# Reading a nanobody interface on bacterial ribonuclease VapC, one mutation at a time

Target, ribonuclease VapC from Bacteria (possibly one domain of it): MASSLALAWGLPDEASGRADRLLPRASGKNAFWVPALWWYEIANALTMARRRRRLVEADRSRLIELYRVLPIQTDAVLNTETIRMLQVLADEYGLSAYDAAYLELAQRRGLGLATLDRRLGQAAREAGVNLIPL

Starting nanobody, numbered sequentially along the chain: QVQLVESGGGSVQPGESLRLSCQASGRIYLTYSVAWYRQAPGKQRELVARIGFYGNTKYGDSAWGRFTISRDNTRNTVYLQMTSLNVEDTAVYYCNGRFVLSPGTVRLEDYWGRGTQVTVSS

In silico complex, binder last:
């Protein structure tokens, strides 16, 4: 079962630890789909964790290697129709366009959504997108 | 100016099938979703099925496995194929559309049809 991902692994916080519950499902050959935005969010999260001394360099290198071997597929569909749908979803559900990107991807590719964000999770339920249990 | 018109309702016997149609007219820039709801007397309106912009579908518990929602974009029409009908399916069936009406906005507007009666009785 493929999933749209709005979470990350291995960061030293509670939300990141709960994401580990998805790792066994990756071994079932299910793809994790992310918008390109997700990679920028990962890069920023790792940068901030290092700056705050919550992550040493060896741990950062291990996390990058983990992301390399996980079955993560990056969605490359970007056009004016996508932008408009992001704005529609953001307006309807009170989301940032960044959060709406995860919902839009789930709808377009027929995926469940994995998120620990309560507002995005509520939006997914209202939009008829199945939430992946965490 | 946007209108949703339901058709295809009627009286049938248990076990029979019906196909409902919902046709949208008026100026619509983007169709986010079209859904079928139903309401029996004294009960709350409930979702039967919804089809979204990408063809993504959602079914209510009462419809699962028996009903199919589909769309013909060339005719601006959404169908609800109902099979294996029983007396508990007796209700007024309403079409709901969620639309963006012009390219100058992203606001979704809700529209409802007047409904079509489905009666299942022996």
């Amino acid at each position: 079962m493929a999933s749209s991902l709005a979470l990350a692994w291995g960061l030293p916080d509670e939300a990141s630890g709960r994401a580990d519950r998805l790792l066994p499902r990756a071994s079932g050959k299910n793809a994790f789909w992310v918008p390109a935005l997700w990679w920028y969010e990962i890069a920023n999260a790792l940068t901030m964790a290092r700056r705050r001394r919550r992550l040493v360099e060896a741990d950062r290198s291990r996390l990058i290697e983990l992301y390399r071997v996980l079955p993560i597929q990056t969605d490359a569909v970007l056009n004016t129709e996508t932008i408009r749908m992001l704005q529609v979803l953001a307006d309807e559900y009170g989301l940032s366009a960044y959060d709406a990107a995860y919902l839009e991807l789930a709808q377009r590719r027929g995926l469940g959504l994995a998120t620990l964000d309560r507002r995005l999770g509520q939006a997914a339920r209202e939009a008829g997108v199945n939430l992946i249990p965490l | 100016q946007v209108q949703l018109v339901e058709s295809g309702g009627g009286s049938v016997q248990p076990g029979e099938s019906l196909r409902l149609s919902c046709q949208a007219s008026g100026r619509i820039y983007l169709t986010y979703s079209v859904a079928w709801y139903r309401q029996a007397p004294g009960k709350q309106r409930e979702l039967v099925a919804r089809i979204g912009f990408y063809g993504n579908t959602k079914y209510g518990d009462s419809a699962w496995g028996r009903f199919t929602i589909s769309r013909d974009n060339t005719r601006n029409t959404v169908y609800l194929q109902m099979t294996s009908l029983n007396v508990e399916d007796t209700a007024v069936y309403y079409c709901n559309g969620r639309f963006v009406l012009s390219p100058g906005t992203v606001r979704l507007e809700d529209y409802w049809g007047r409904g079509t009666q489905v009666t299942v009785s022996s």

Everything said here about structure or binding comes from a computational model; none of it has been measured at the bench.

## 1. Leu30→Val + Tyr32→Trp

Both residues sit in the binder's CDR1. In the starting design, Leu30 packs against the target's Met85, while Tyr32 packs on Met85 and Leu89 and hydrogen-bonds to Gln107. Val is a shorter greasy side chain; Trp is a larger aromatic one.

If Leu30→Val + Tyr32→Trp is applied to the binder, the prediction is that binding will go down. The model cannot settle on a reliable placement for the variant, so there are no new contacts to read. Trp may be too bulky for Tyr32's place, but the two mutations come together and neither can be blamed alone. The starting design remains the current lead.

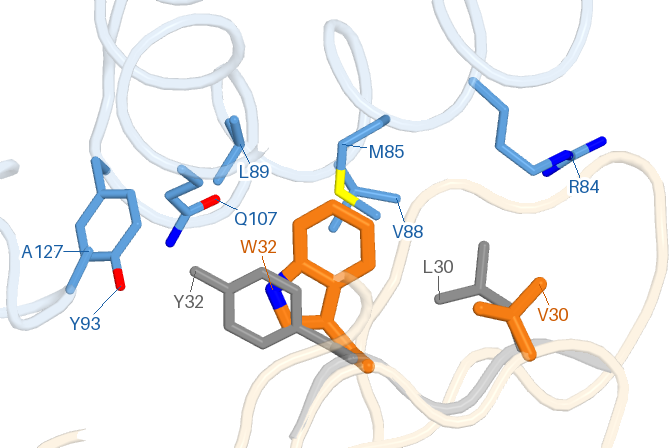
Leu30→Val and Tyr32→Trp laid onto the earlier design's pose, with old side chains in gray, new ones in orange and target residues, including Met85, Leu89 and Gln107, in blue. Throughout, dashed lines are the polar contacts of just the one model drawn; the text counts only contacts that most of the models share.

## 2. Phe53→Trp + Thr105→Ile

Phe53, in CDR2, packs on the target's Glu81 and Met85. Thr105, in CDR3, makes only marginal contact with the target's Arg84. Here Phe53 becomes a larger aromatic and Thr105 swaps its hydroxyl for a purely greasy side chain.

Affinity of the binder for the target following Phe53→Trp + Thr105→Ile, with the current lead as reference, is predicted to decrease by a large margin. No trustworthy arrangement of the interface emerges. Extra bulk at 53 is one possible cause, but the pair cannot be separated. The lead is unchanged.

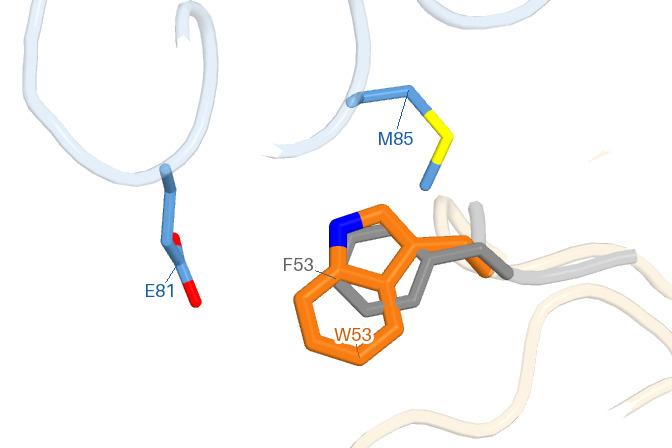
Phe53→Trp beside the target's Glu81 and Met85.

## 3. Arg98→Lys

Arg98, in CDR3, forms a salt bridge with the target's Glu92. Lys keeps the positive charge on a slimmer side chain.

So here's the deal with the Arg98→Lys variant: it is predicted to bind the target better. Oddly, Lys98 now makes only slight contact with Glu92 in the modelled pose, so the contacts do not explain the gain. What can be said is that the charge remains suited to an acidic neighbor. Lys98 is carried forward, and this variant becomes the current lead.

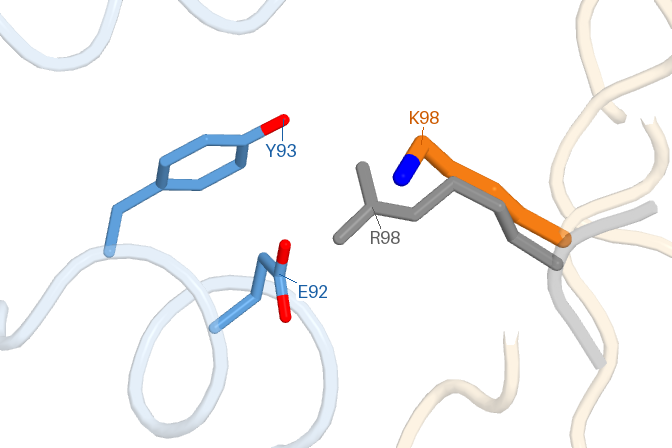
Arg98→Lys near the target's Glu92 and Tyr93.

## 4. Tyr32→Phe

Tyr32 still packs on the target's Met85 and Leu89 and hydrogen-bonds to Gln107. Phe keeps the aromatic ring and removes just the hydroxyl, which makes this a clean test of that one group.

Owing to Tyr32→Phe, the complex is expected to weaken greatly. The model offers no dependable pose for Phe32. The likely reason is the lost hydroxyl: without it, the side chain can still pack but can no longer hydrogen-bond to Gln107. Tyr32 stays in the current lead.

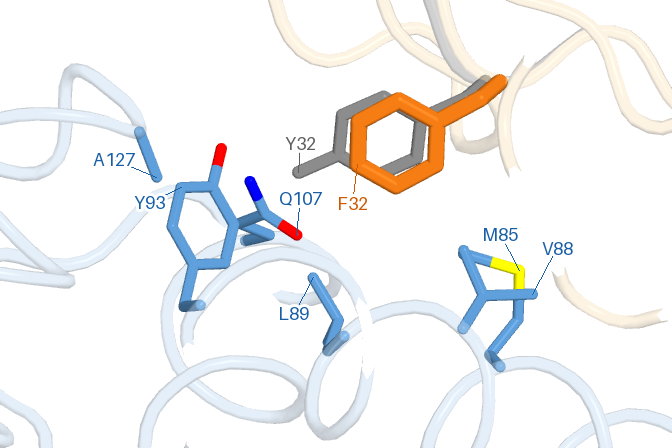
Tyr32→Phe among the target's Met85, Leu89 and Gln107.

## 5. Tyr54→Gln + Leu108→Tyr

In the current lead, Tyr54 of CDR2 packs on the target's Met85, Glu104, Gln107 and Arg108, and hydrogen-bonds to Glu104. Leu108 of CDR3 packs on Val88 and Glu92. Gln is polar but has no ring; Tyr at 108 is larger and more polar than Leu.

If Tyr54→Gln + Leu108→Tyr is applied to the binder, binding is predicted to go down steeply. The variant's interface cannot be placed with confidence. Losing the ring at 54 may cost broad packing, though the change at 108 could be equally responsible. The lead stands.

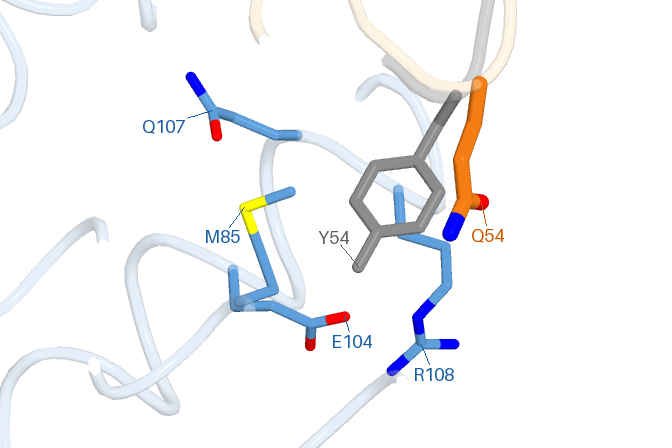
Tyr54→Gln laid onto the earlier design's pose, with the target's Met85, Glu104, Gln107 and Arg108.

## 6. Leu30→Asp + Tyr54→Leu

Leu30 packs on the target's Met85, and Tyr54 covers Met85, Glu104, Gln107 and Arg108 while hydrogen-bonding to Glu104. This step puts a negative charge at 30 and a greasy side chain without a ring or hydroxyl at 54.

Affinity following Leu30→Asp + Tyr54→Leu, measured against the current lead, is predicted to decrease severely. Again the model commits to no clear pose. A charge facing nonpolar Met85 is a plausible problem, but the loss of Tyr54 is another, and this step does not tell them apart. Neither mutation is kept.

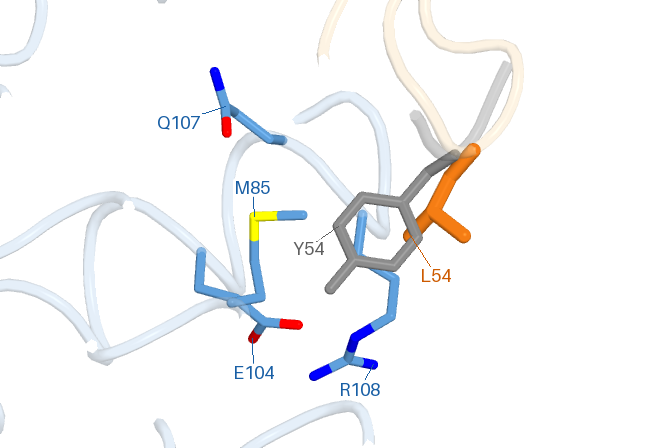
Tyr54→Leu laid onto the earlier design's pose, with the target's Met85, Glu104, Gln107 and Arg108.

## 7. Tyr32→Leu + Val106→Trp

Tyr32 has the packing and hydrogen bond already described. Val106, in CDR3, is a small greasy residue packing on the target's Gln87, Val88 and Asp91. Leu removes the ring and hydroxyl at 32, while Trp adds considerable bulk at 106.

So here's the deal with the Tyr32→Leu + Val106→Trp variant: it is predicted to bind the target far worse. Its contacts cannot be assigned reliably. Leu32, like Phe32, lacks a hydroxyl to reach Gln107, which may contribute; the share due to Trp106 is unknown. The current lead holds.

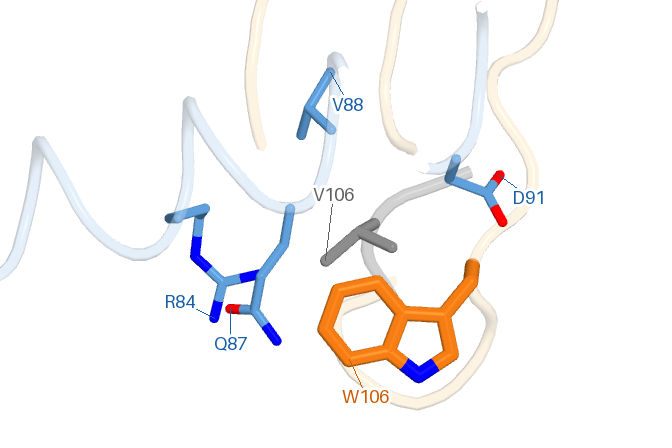
Val106→Trp laid onto the earlier design's pose, with the target's Arg84, Gln87, Val88 and Asp91.

## 8. Tyr29→Pro + Leu30→Val

These CDR1 neighbors touch adjacent target residues: Tyr29 packs on Arg84 and Leu30 on Met85. Pro replaces a large aromatic with a small, rigid residue, and Val trims Leu slightly.

Owing to Tyr29→Pro + Leu30→Val, the complex is predicted to weaken drastically. No well-defined pose is available. Pro cannot offer Arg84 the aromatic surface that Tyr does, and this may matter, but the two effects remain entangled. Tyr29 and Leu30 both stay.

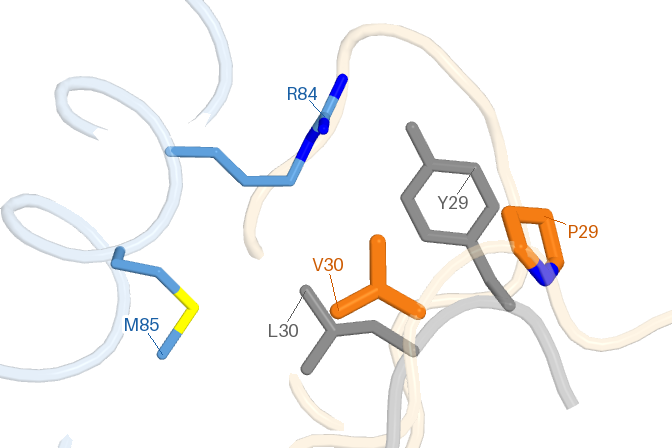
Tyr29→Pro and Leu30→Val beside the target's Arg84 and Met85.

## 9. Tyr54→Gly

This step changes Tyr54 alone. Gly has no side chain to replace the packing on the target's Met85, Glu104, Gln107 and Arg108, or the hydrogen bond to Glu104.

If Tyr54→Gly is applied to the binder, the model expects binding to go down by a wide margin. It finds no firm pose for the variant. The probable reason is simple: everything the Tyr side chain contributes is gone. With no second mutation to share the blame, the prediction points to position 54 itself. Tyr54 remains in the lead.

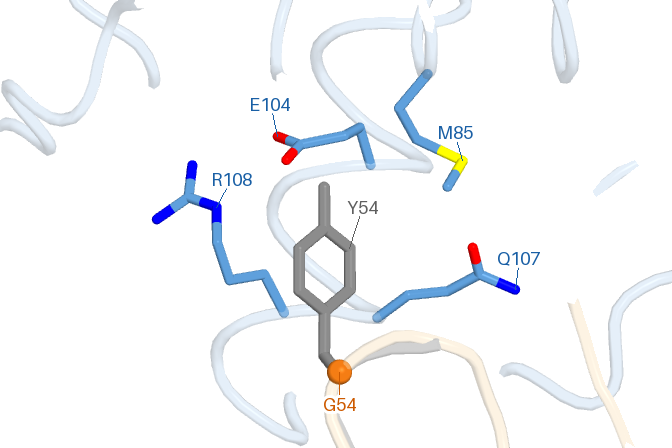
Tyr54→Gly laid onto the earlier design's pose, with the target's Met85, Glu104, Gln107 and Arg108.

## 10. Phe53→Arg + Val106→Tyr

Phe53 packs on the target's Glu81 and Met85; Val106 packs on Gln87, Val88 and Asp91. Arg is long and positively charged, and Tyr is much larger than Val.

Affinity following Phe53→Arg + Val106→Tyr, with the current lead as reference, is predicted to decrease heavily. The modelled interface is too uncertain to interpret. Arg53 gives up an aromatic surface against Met85, a possible cost even with acidic Glu81 nearby, but Tyr106 may also be at fault. The lead does not change.

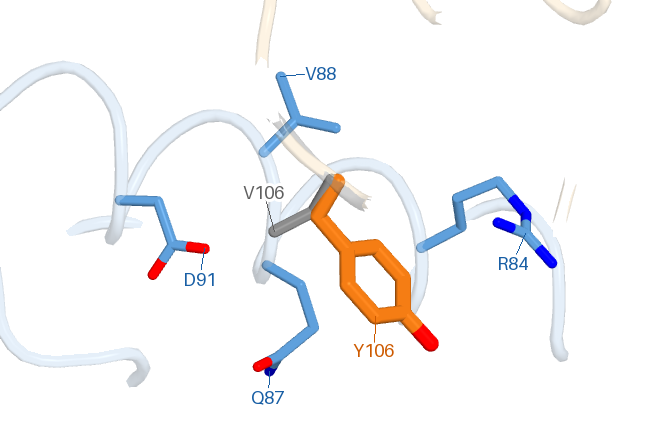
Val106→Tyr near the target's Arg84, Gln87, Val88 and Asp91.

## 11. Thr105→Gln

In the current lead, Thr105 hydrogen-bonds to the target's Arg84 through its backbone, not its side chain. Gln is longer and still polar.

So here's the deal with the Thr105→Gln variant: it is predicted to bind the target worse. This time the pose is readable. Gln105 keeps the backbone hydrogen bond to Arg84, but the binder's Tyr29 no longer packs on that same target residue. The larger side chain may disturb this shared spot. Thr105 is retained.

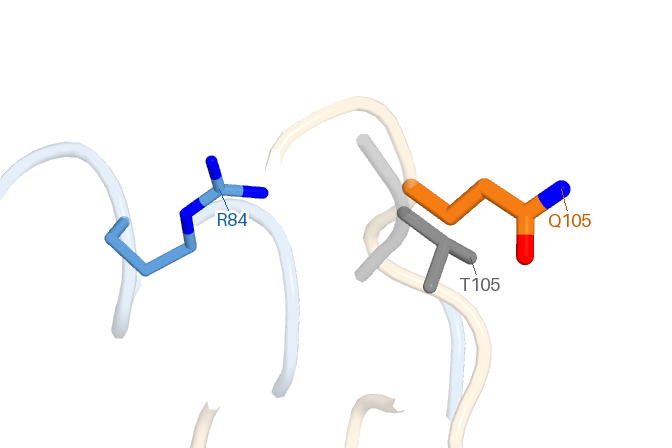
Thr105→Gln beside the target's Arg84.

## 12. Leu108→Ile

Leu108 packs on the target's Val88 and Glu92. Ile has the same number of carbons and the same greasy character, but branches closer to the backbone.

Owing to Leu108→Ile, the complex is predicted to weaken markedly, far more than such a mild swap might suggest. The model gives no secure pose. Since size and polarity barely change, side-chain shape is the likeliest explanation. Leu108 stays in the current lead.

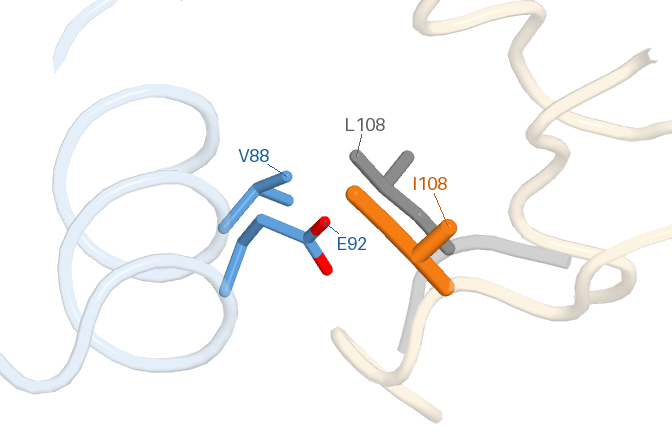
Leu108→Ile beside the target's Val88 and Glu92.

## 13. Gly52→Phe + Lys58→Arg

Both positions are in CDR2. Gly52 has no lasting contact with the target, while Lys58 hydrogen-bonds to the target's Asn130. Phe introduces a large aromatic side chain; Arg preserves the positive charge at 58.

If Gly52→Phe + Lys58→Arg is applied to the binder, binding is predicted to go up substantially. Phe52 now packs on the target's Ala127 and Gly128. Arg58 packs on Glu126 and hydrogen-bonds to its backbone. Elsewhere, Tyr32 gains packing and a hydrogen bond with Tyr93, and Asn56 gains a hydrogen bond to the backbone of Ala127. The added greasy surface and new polar contacts plausibly work together, but this step cannot divide the credit. Both mutations are carried forward in the new current lead.

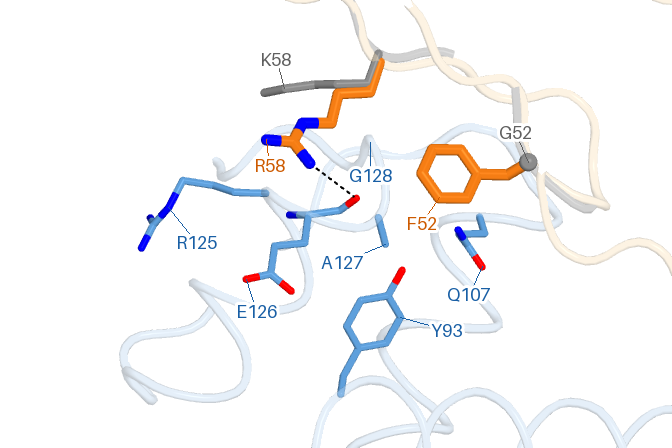
Gly52→Phe and Lys58→Arg, with the old binder laid onto the new pose, near the target's Glu126, Ala127 and Gly128.

## 14. Asn56→Gln

Asn56, in CDR2, packs on the target's Gln107, and its side chain hydrogen-bonds to the backbone of Ala127 and Gly128. Gln carries the same amide group on a longer side chain.

Affinity following Asn56→Gln, relative to the current lead, is predicted to decrease dramatically. No convincing pose is found. As the chemical group is unchanged, the extra length probably spoils its fit. Asn56 stays.

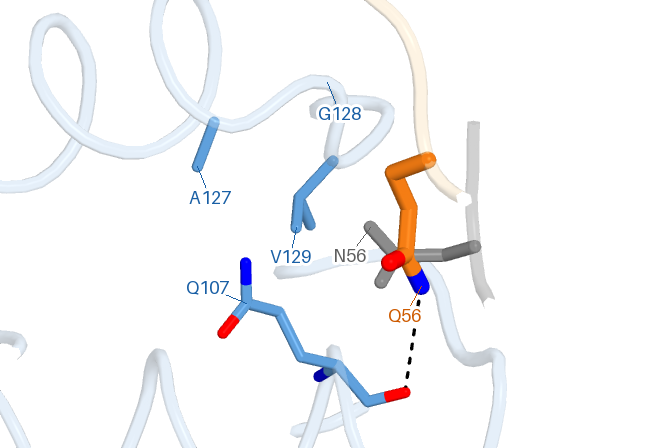
Asn56→Gln near the target's Gln107, Ala127 and Gly128.

## 15. Phe52→Leu

Phe52, carried in from step 13, packs on the target's Ala127 and Gly128. Leu is still greasy, but smaller and not aromatic.

So here's the deal with the Phe52→Leu variant: it is predicted to bind the target much worse. The model cannot position it confidently. Leu probably covers less of this surface than the flat ring does, so greasiness alone seems insufficient. Phe52 remains in the lead.

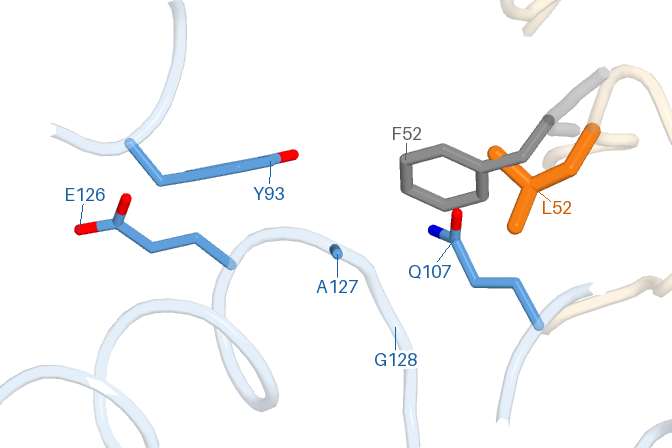
Phe52→Leu near the target's Ala127 and Gly128.

## 16. Phe53→Tyr

In the current lead, Phe53 packs on the target's Met85. Tyr retains the ring and adds a hydroxyl.

Owing to Phe53→Tyr, the complex is predicted to stay about as strong as before. Tyr53 packs on both Glu81 and Met85 and hydrogen-bonds to Glu81. The added contact may be offset by the cost of burying a polar group. Without a predicted gain, Phe53 is kept.

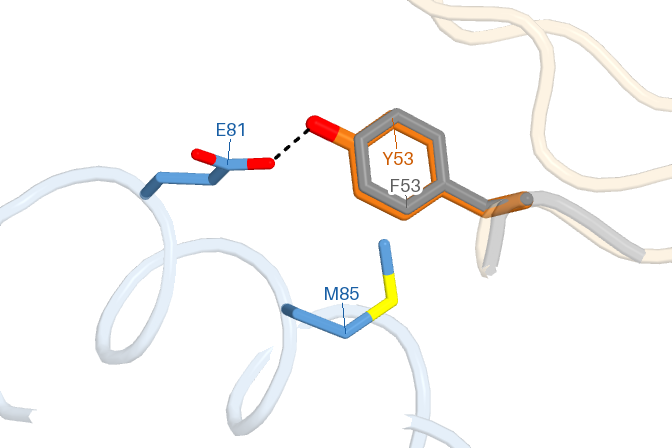
Phe53→Tyr beside the target's Glu81 and Met85.

## The overall best

The best design is the one from step 13, combining Arg98→Lys, Gly52→Phe and Lys58→Arg. It is predicted to bind far better than the starting design, and its modelled interface is confident. In this final pose, Lys98 does form a salt bridge with the target's Glu92.

Final nanobody: QVQLVESGGGSVQPGESLRLSCQASGRIYLTYSVAWYRQAPGKQRELVARIFFYGNTRYGDSAWGRFTISRDNTRNTVYLQMTSLNVEDTAVYYCNGKFVLSPGTVRLEDYWGRGTQVTVSS

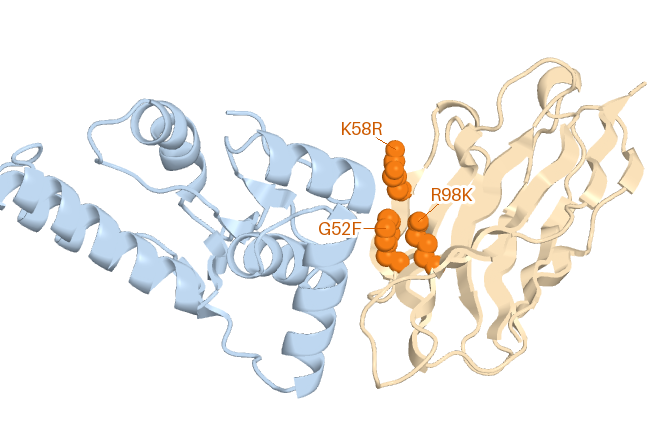
The whole final complex, with the target in pale blue, the binder in pale orange, and the side chains that differ from the start (Phe52, Arg58 and Lys98) as orange spheres.

## What this target wants from a binder

The predictions favor a binder whose CDR1 and CDR2 combine aromatic packing with well-placed polar groups. Position 32 favors Tyr, ring and hydroxyl together, facing the target's Met85, Leu89, Tyr93 and Gln107. Position 54 also favors Tyr; removing its side chain alone is predicted to be very costly. Position 52 favors Phe over Leu against Ala127 and Gly128, and position 56 favors Asn over the longer Gln. Position 53 accepts Phe or Tyr about equally.

Positive charge suits position 98, near Glu92, with Lys predicted to beat Arg. Arg58 belongs to a favorable pair, but its own share is unknown. In CDR3, position 108 favors Leu over Ile, and Thr105 is preferred to Gln.

Other lessons are softer. Keeping Tyr29, Leu30 and Val106 is the cautious choice, since every replacement there came with another mutation. The same doubt covers Trp or Arg at 53. What the predictions most clearly advise against is assuming that similar side chains are interchangeable: losing one hydroxyl at 32, lengthening 56 or moving a branch at 108 is each predicted to be very harmful.